Designing a minibinder against a YezG family immunity protein

An arginine on a loop of the target stands out in this binding site, offering both a positive charge and a long side chain to lie against. Around it are acidic, aromatic and small nonpolar residues. The target is a YezG family immunity protein from Gammaproteobacteria, and the binder is a three-helix protein of 75 residues.

Target sequence: MNEDQVIYNEIGKALWSIMPHHASVIYCLGRVYPETHQVGPEWIDKQGKVNRFNVDEYPVDICDKISHLAISLQKLPPYKREPWTHFKFTLFPKGKFKMEFSYIPQDDSWPGVFMRRVSDLTLEEAKNYYIPENEWNKCIEKYKEK

Starting binder sequence: MDRKDKLLSHLMQWFVDKMDFALRNGDDLDPEYEEAVEQLRDKMKEEGFSPEEIEAYLDQAREIFEEFRDVQDRQ

Predicted complex (target, then binder):
């Protein structure tokens, strides 16, 4: 089994262990930069609503495990030259999974925007994410052709 | 990093995720923040943190919340 396949399977097992009984889907969203990382699990109920874990049920050890797995994955040769910074790992009820990656420079990112660059947003989209227009303009000037 | 430091890191991550989720949904951040602070306080008490450690941590959470509130107020 390839090193990346081992890591994907381990992330899947970790998410499976915390999947709520009535969840239709569980996923984790991750941001991994050289100096900081963040991984947060969310799940979708049978009505299609996104749910978060309460503080009392927040799976601290599982989040930490997935963070270290993601860091290890990022260091493998396929990703080392142009590493992704964001991932979404989705686990479906029968054990199938989907992994998605995005590269977003830290100064082209925003807390409420996941898997997309600020510079790839229209102004209307940026307003919907509560991004100040001057911050959006900075990203446009830096990352888009003027 | 020891377990106590790991817990604090993940609790802040949970807190940021809660504020981020509220902002994405257009919710009033004030009641969400008040609820989150009480949950952090209760969780830290359960884990054996001193009152001084808890209040210092909640000061950090407040600074982060003010950044989120500034974003929402600009809208």
């Amino acid at each position: 089994m390839n090193e990346d396949q081992v890591i994907y399977n381990e992330i899947g097992k970790a998410l499976w262990s915390i999947m709520p009984h009535h969840a239709s889907v569980i996923y984790c969203l991750g941001r991994v930069y050289p100096e900081t990382h963040q991984v947060g699990p969310e799940w979708i109920d049978k009505q299609g609503k996104v749910n978060r874990f309460n503080v009392d049920e927040y799976p601290v050890d599982i989040c930490d495990k997935i963070s270290h797995l993601a860091i290890s994955l990022q260091k493998l040769p396929p990703y080392k030259r142009e590493p992704w910074t964001h991932f979404k790992f989705t686990l479906f009820p029968k054990g199938k999974f989907k992994m998605e990656f995005s590269y977003i420079p830290q100064d082209d990112s925003w807390p409420g925007v996941f898997m997309r660059r600020v510079s790839d947003l229209t102004l209307e989209e940026a307003k919907n994410y509560y991004i100040p227009e001057n911050e959006w303009n900075k990203c446009i000037e830096k990352y888009k052709e003027k | 990093m020891d377990r106590k430091d790991k817990l604090l890191s993940h609790l802040m991550q949970w807190f940021v995720d809660k504020m981020d989720f509220a902002l994405r949904n257009g919710d009033d951040l004030d009641p969400e923040y008040e609820e989150a602070v009480e949950q952090l306080r209760d969780k830290m008490k359960e884990e054996g943190f001193s009152p001084e450690e808890i209040e210092a941590y909640l000061d950090q959470a407040r600074e982060i919340f003010e950044e989120f509130r500034d974003v929402q107020d600009r809208q």

All structures here are modeled, and the binding effects estimated from them have not been tested by experiment. Each round makes one or more swaps in the parent sequence, meaning the best design so far, and is judged against it.

What does Q13K+Q60L do to the starting design? It gives a poorer predicted binder. In helix 1, the binder's Gln13 rests against target Gln38 and hydrogen-bonds to the backbone of Val39, while its Gln60, in helix 3, has no lasting contact. Lysine replaces a neutral amide with a charge and may disturb that bond, but the variant cannot be placed reliably on the target, and neither swap can be blamed alone.

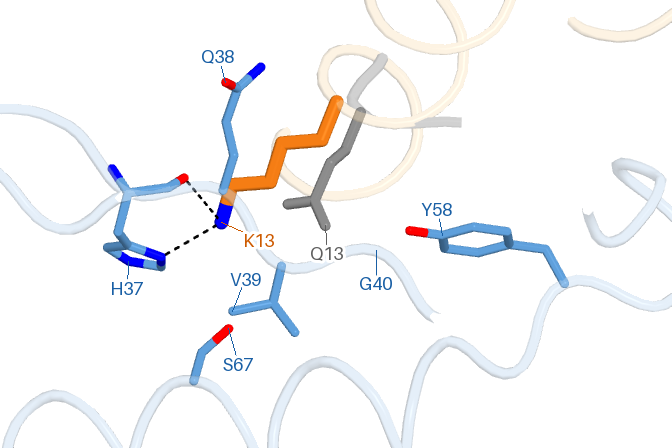
Q13K is shown near target Gln38 and Val39, with the old side chain gray, the new one orange and target residues blue. These views use one predicted model apiece and draw its polar contacts as dashes; the discussion ignores those that don't recur across predictions.

How does F21M+L23A fare? The pair is predicted to be damaging. On binder helix 1, Phe21 lies against target Val50 and Arg52, and Leu23 meets target Tyr130. Trading a ring for a flexible chain and trimming leucine to a methyl group plausibly costs nonpolar packing, though the new contacts are too uncertain to confirm it.

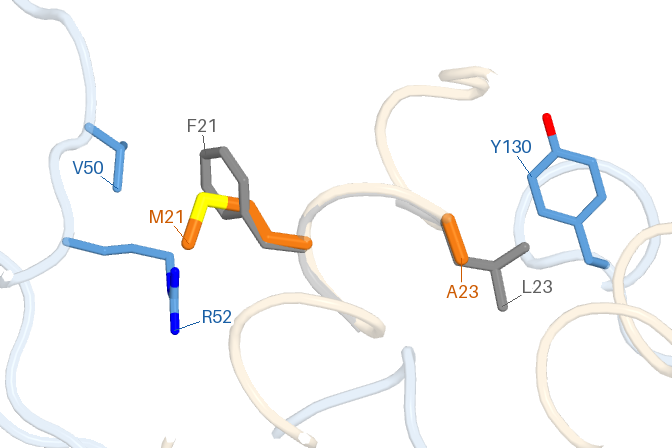
F21M+L23A is overlaid on the parent's pose beside target Val50, Arg52 and Tyr130.

What follows from Q13K+K18N? This variant is a poorer predicted binder, with no dependable placement. Besides changing Gln13, it shortens the binder's Lys18, a helix 1 residue that touches target Arg52 despite their shared positive charge. Asparagine should ease that repulsion, so any relief seems to be outweighed by lost packing or by the swap at position 13.

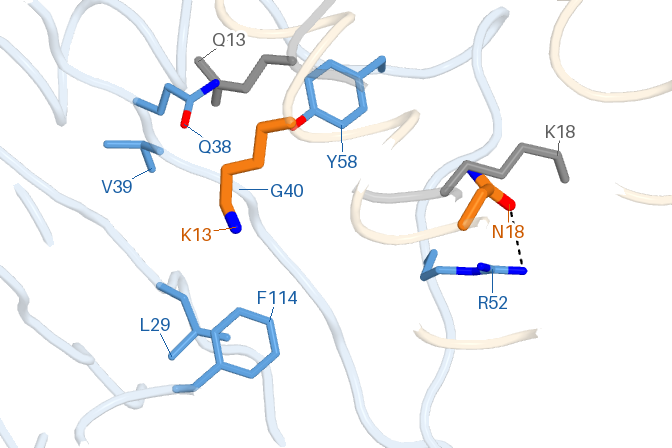
Q13K+K18N appears with target Gln38, Val39, Arg52 and Tyr58.

What is the effect of L23Y? It is predicted to be damaging. The binder's Leu23 sits against target Tyr130, and although two tyrosine rings can stack, no clear bound arrangement emerges. The larger, more polar side chain may fit less well than leucine.

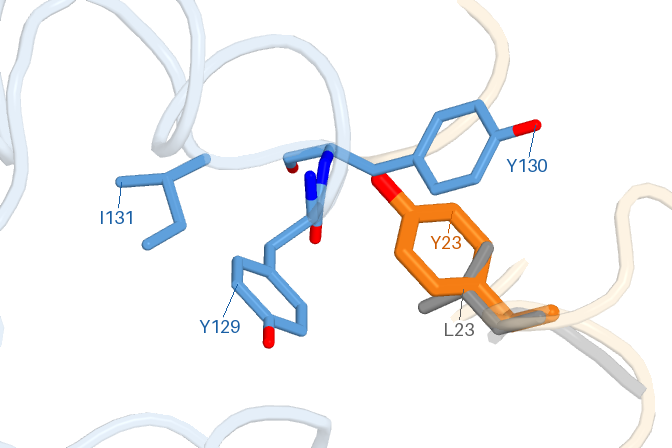
L23Y is overlaid on the parent's pose near target Tyr129, Tyr130 and Ile131.

How does F21Y compare with the parent sequence? It is a poorer predicted binder. The swap adds only a hydroxyl to the binder ring that covers target Val50 and Arg52. Burying a hydroxyl without a partner is costly, which is a possible explanation, although the tyrosine's position is uncertain.

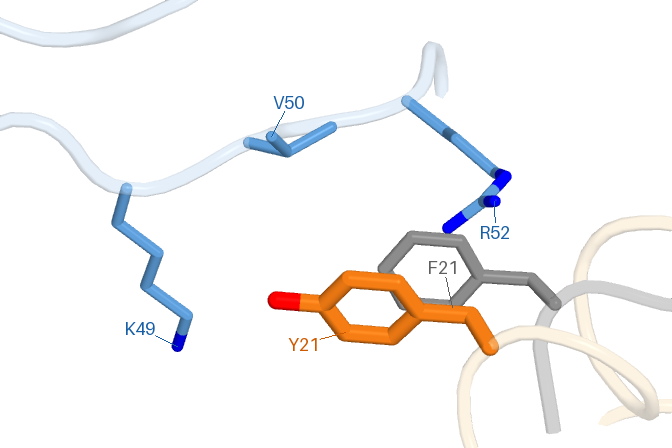
F21Y is drawn with target Lys49, Val50 and Arg52.

What happens with H10G+Q72R? The pair is predicted to be advantageous, and both swaps enter the parent sequence. In helix 1, the binder's His10 presses against target Val60, Cys63 and Asp64, whereas glycine only grazes Tyr58 and Val60. In helix 3, binder Arg72 settles against target Tyr130, which glutamine hardly reaches. The binder's Gln13 also gains a hydrogen bond to target Asp64. Removing histidine may make room for that bond while the longer arginine adds packing, but their contributions cannot be separated.

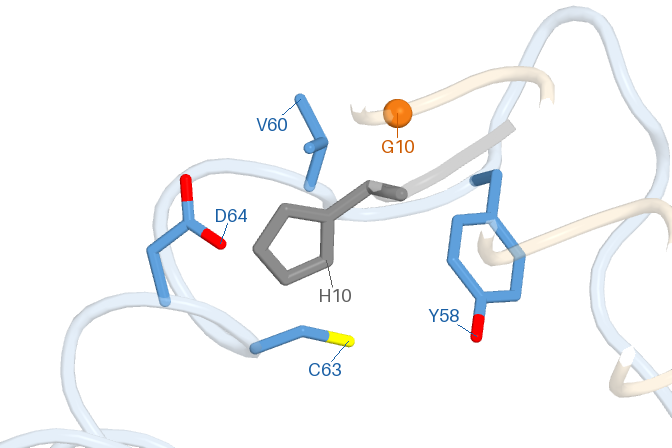
H10G is shown beside target Tyr58, Val60, Cys63 and Asp64.

Where does W14M+Q39F lead? The result is a far poorer predicted binder, with no trustworthy bound structure. The binder's Trp14, in helix 1, nestles against target Val55 and Tyr58, and its backbone hydrogen-bonds to target Arg52. Binder Gln39, in helix 2, merely brushes Val55. Losing the broad indole ring is the likelier cause, though the added phenylalanine could also interfere.

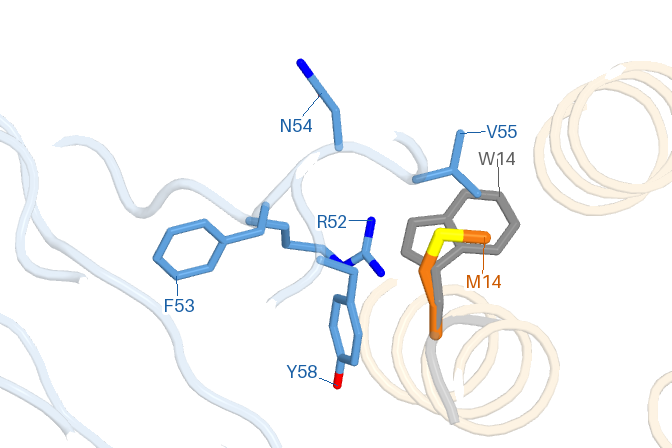
W14M is overlaid on the parent's pose among target Arg52, Val55 and Tyr58.

What comes of L23F? This swap is predicted to be damaging. In the current parent sequence, Leu23 lies against Pro111 and Gly112 of a target loop. The variant's contacts are unresolved, but phenylalanine has no hydroxyl, so the trouble it shares with tyrosine may be the bulky, rigid ring.

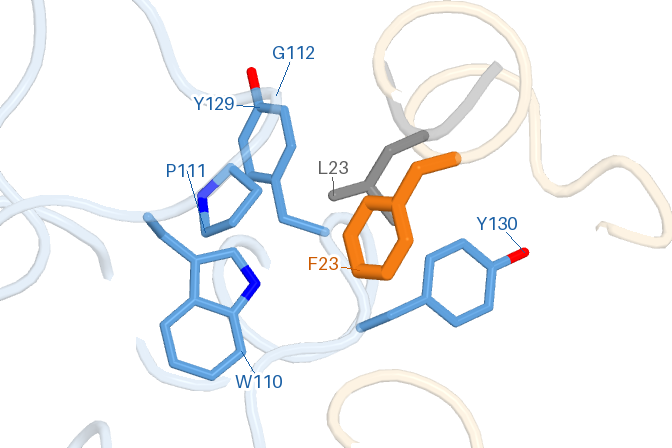
L23F appears near target Trp110, Pro111, Gly112 and Tyr130.

How does the design respond to F21M+Q39M? It becomes a far poorer predicted binder and has no well-defined position on the target. The binder's Phe21 now spans target Glu42, Val50 and Arg52, while its Gln39 is peripheral. Methionine probably cannot reproduce the ring's flat contact surface, although F21M again comes with a second swap.

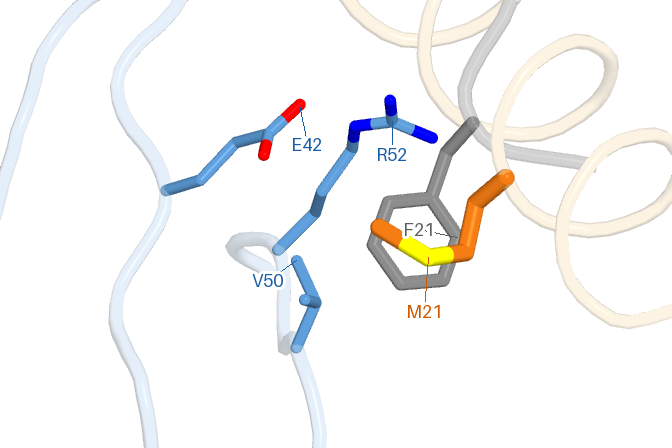
F21M is drawn against target Glu42, Val50 and Arg52.

What about Q13L+W14I? The combination is predicted to be severely damaging. Leucine cannot make the side-chain hydrogen bond from binder Gln13 to target Asp64, and isoleucine offers much less surface than binder Trp14 to target Val55 and Tyr58. Either loss could matter, and the modeled complex is too uncertain to tell them apart.

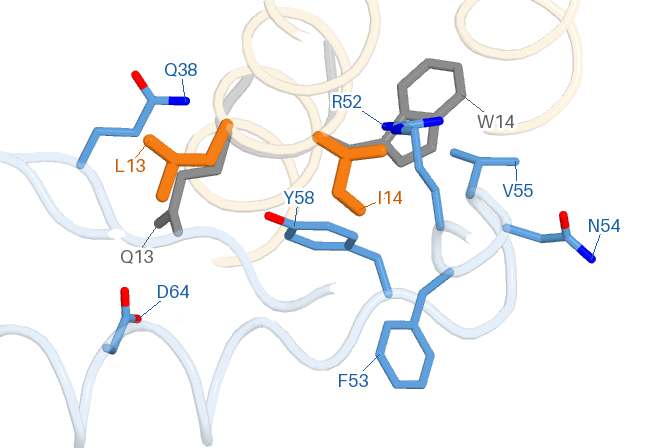
Q13L+W14I is overlaid on the parent's pose near target Val55, Tyr58 and Asp64.

What does Q13K+V16I do? It yields a better predicted binder, and both swaps are carried forward. At binder position 13, the hydrogen bond to target Asp64 becomes a salt bridge. Position 16, also in helix 1, only skims target Gln38 as either valine or isoleucine. The charge pair is the more visible explanation, but it is not isolated. The earlier, poorer Q13K variants have different companion swaps and still contain His10, so lysine's value may depend on its surroundings.

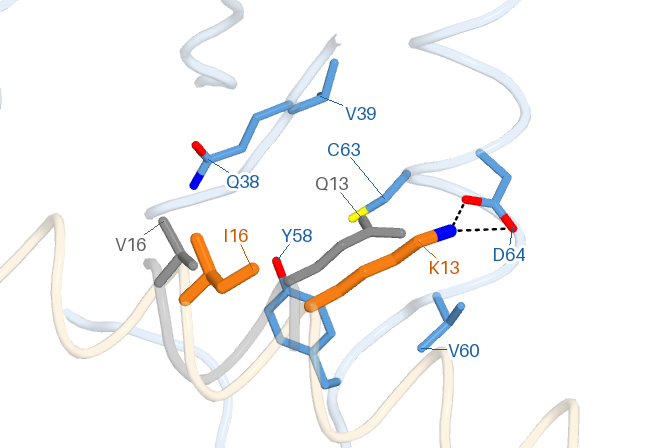
Q13K+V16I is shown with target Gln38, Val60 and Asp64.

How does W14M fare by itself? It makes a far poorer predicted binder that cannot be positioned with confidence. The binder's Trp14 hydrogen-bonds to the backbone of target Phe53 and lies against Val55 and Tyr58. Methionine has neither the indole NH nor the wide ring, and this single swap suggests that the interface depends heavily on one or both.

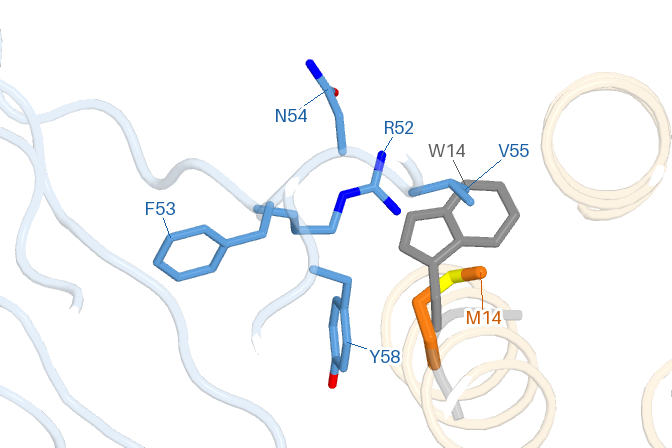
W14M appears beside target Phe53, Val55 and Tyr58.

What results from D17N? The swap is predicted to be tolerated, with little change, and the parent sequence keeps Asp17. This helix 1 residue forms a salt bridge with target Arg52 and touches Tyr58. Asparagine, similar in shape but neutral, retains only the Tyr58 contact, suggesting that the bridge brings little net benefit.

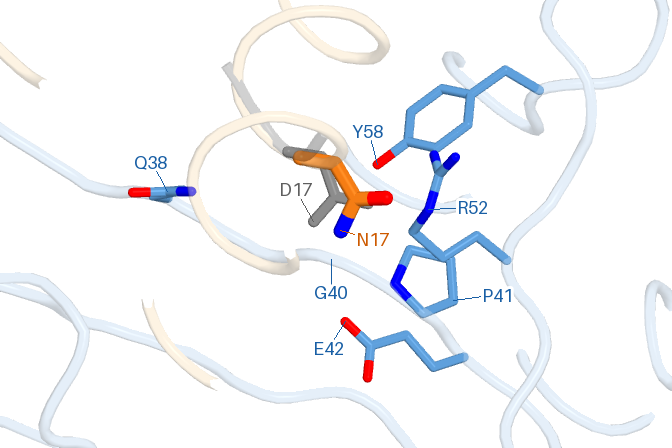
D17N is drawn near target Glu42, Arg52 and Tyr58.

How does E46R affect the design? This charge reversal is predicted to be advantageous and joins the parent sequence. In helix 2, the binder's Glu46 holds a negative charge near target Asp56, whereas arginine forms a salt bridge with it. Binder Trp14 also gains contact with target Asn54. Turning a repulsion into an attraction is the likely reason for the gain.

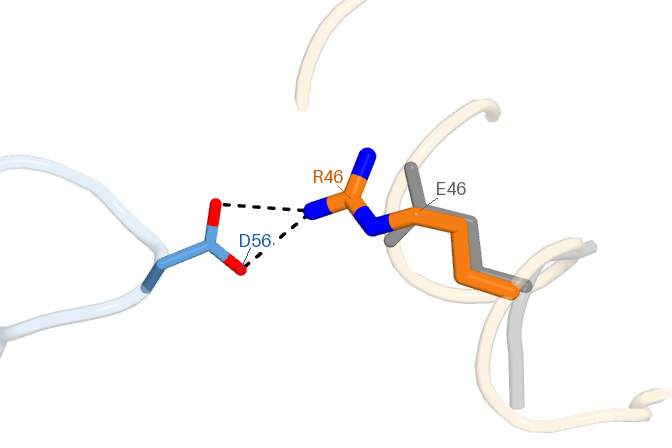
E46R is shown with target Asp56.

What happens with S9Y? The variant is a better predicted binder and becomes the parent sequence. The binder's Ser9, in helix 1, has no consistent contact, but tyrosine reaches Val60 and Asp64 on a target helix and hydrogen-bonds to Asp64. Binder Lys13 loses its salt bridge to that aspartate, so the new packing and bond appear to more than repay the loss.

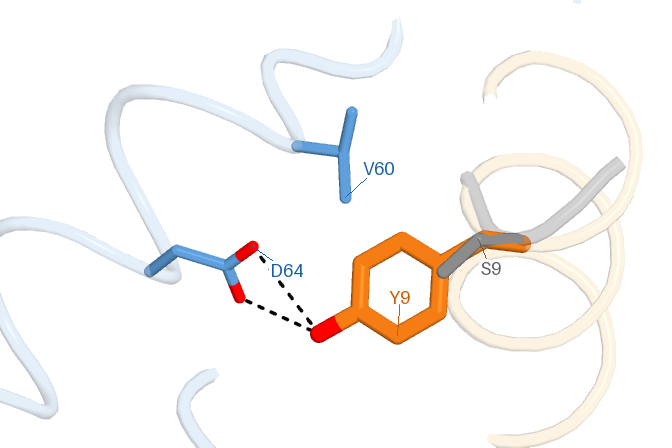
S9Y appears beside target Val60 and Asp64.

What does L23Y do in this parent sequence? It is predicted to be damaging. The binder's Tyr23 keeps leucine's contacts with target Pro111 and Gly112, and adds packing and a hydrogen bond to Trp110. Binder Lys13 also gains a hydrogen bond to the backbone of target His37. These contacts do not explain the decline, though it agrees with the earlier aromatic swaps here.

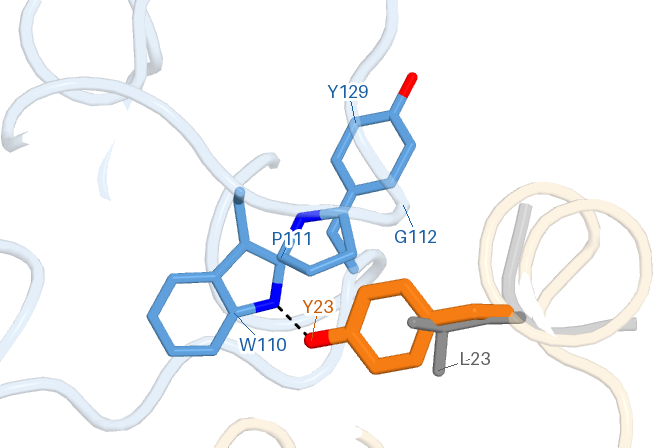
L23Y is drawn among target Trp110, Pro111, Gly112 and Tyr129.

What is the effect of D28S+D59A? The pair is predicted to be tolerated, leaving the design about level, and is not kept. Binder Asp28 lies in a loop and Asp59 in helix 3, and neither position engages the target steadily before or after. Their charges seem to matter little to the interface.

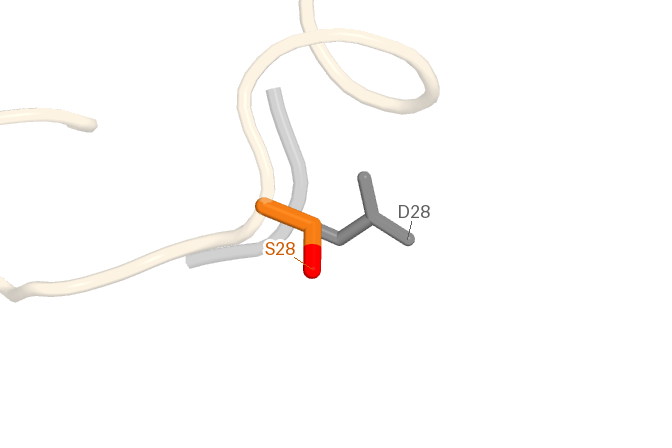
D28S is shown with no target residue close enough to draw.

How does D20K+F21K turn out? It is a far poorer predicted binder. In helix 1, the binder's Asp20 forms a salt bridge with target Arg31, while lysine puts a like charge there and leans on target Gln38. Binder Lys21 gains a salt bridge to target Glu42 and a hydrogen bond to the backbone of Pro41, but loses phenylalanine's contact with Val50. The binder's Trp14 and Lys18 also lose touch with target Asn54 and Arg52, respectively. Repulsion and lost packing probably outweigh the new polar bonds, with each swap's share unknown.

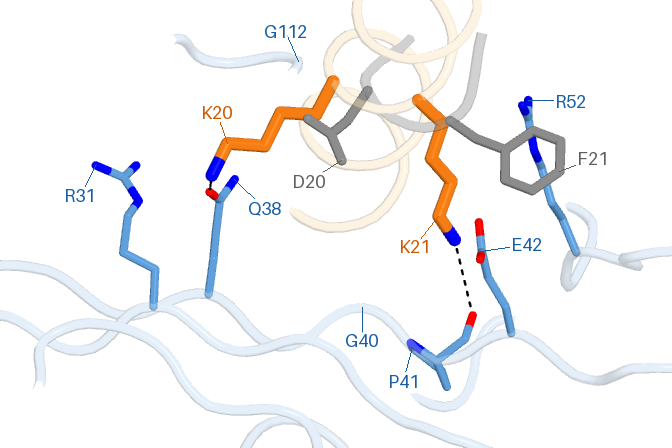
D20K+F21K appears with target Arg31, Gln38, Pro41, Glu42 and Arg52.

What follows from K18R? It is predicted to be tolerated, with no clear gain, so the parent sequence is unchanged. Either binder side chain lies against target Arg52 and keeps a positive charge beside it. Binder Asp17 loses its salt bridge to Arg52 at little apparent cost, consistent with D17N.

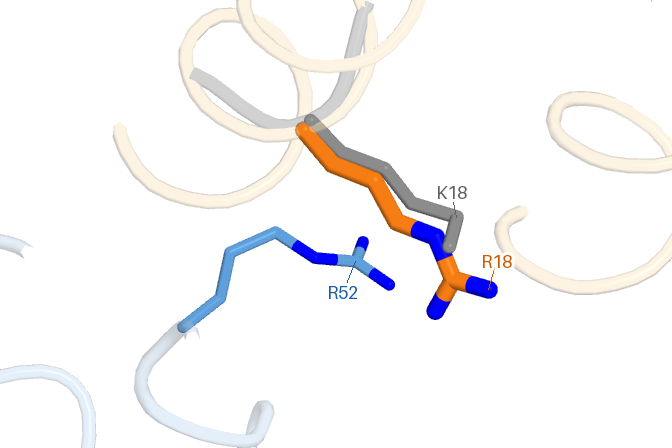
K18R is drawn next to target Arg52.

The best design overall carries S9Y+H10G+Q13K+V16I+E46R+Q72R. It is a far better predicted binder than the starting design, and its interface is modeled with confidence.

Final binder sequence: MDRKDKLLYGLMKWFIDKMDFALRNGDDLDPEYEEAVEQLRDKMKREGFSPEEIEAYLDQAREIFEEFRDVRDRQ

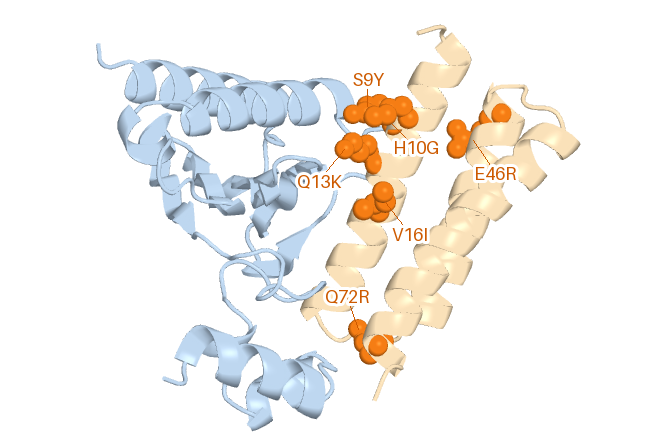
The whole final complex is shown with the target pale blue, the binder pale orange and the side chains that differ from the start as orange spheres.

The predictions favor an interface carried by binder helix 1. Position 14 calls for tryptophan, lying along target Asn54, Val55 and Tyr58 and bonding to the Phe53 backbone. Position 21 does best with phenylalanine against target Glu42, Val50 and Arg52, and position 23 with leucine against target Pro111 and Gly112. Tyrosine at position 9 extends the interface to target Val60 and Asp64. The binder's Gly10 with Arg72, and Lys13 with Ile16, are supported only as pairs.

Among charges, the predictions favor arginine at binder position 46 opposite target Asp56 and, less certainly, an acid at position 20 opposite target Arg31. Binder positions 17 and 18 accept conservative swaps. The changes they argue against are a smaller side chain at 14, replacing Phe21 even with tyrosine, an aromatic ring at 23, and like charges facing the target's Asp56 or Arg31.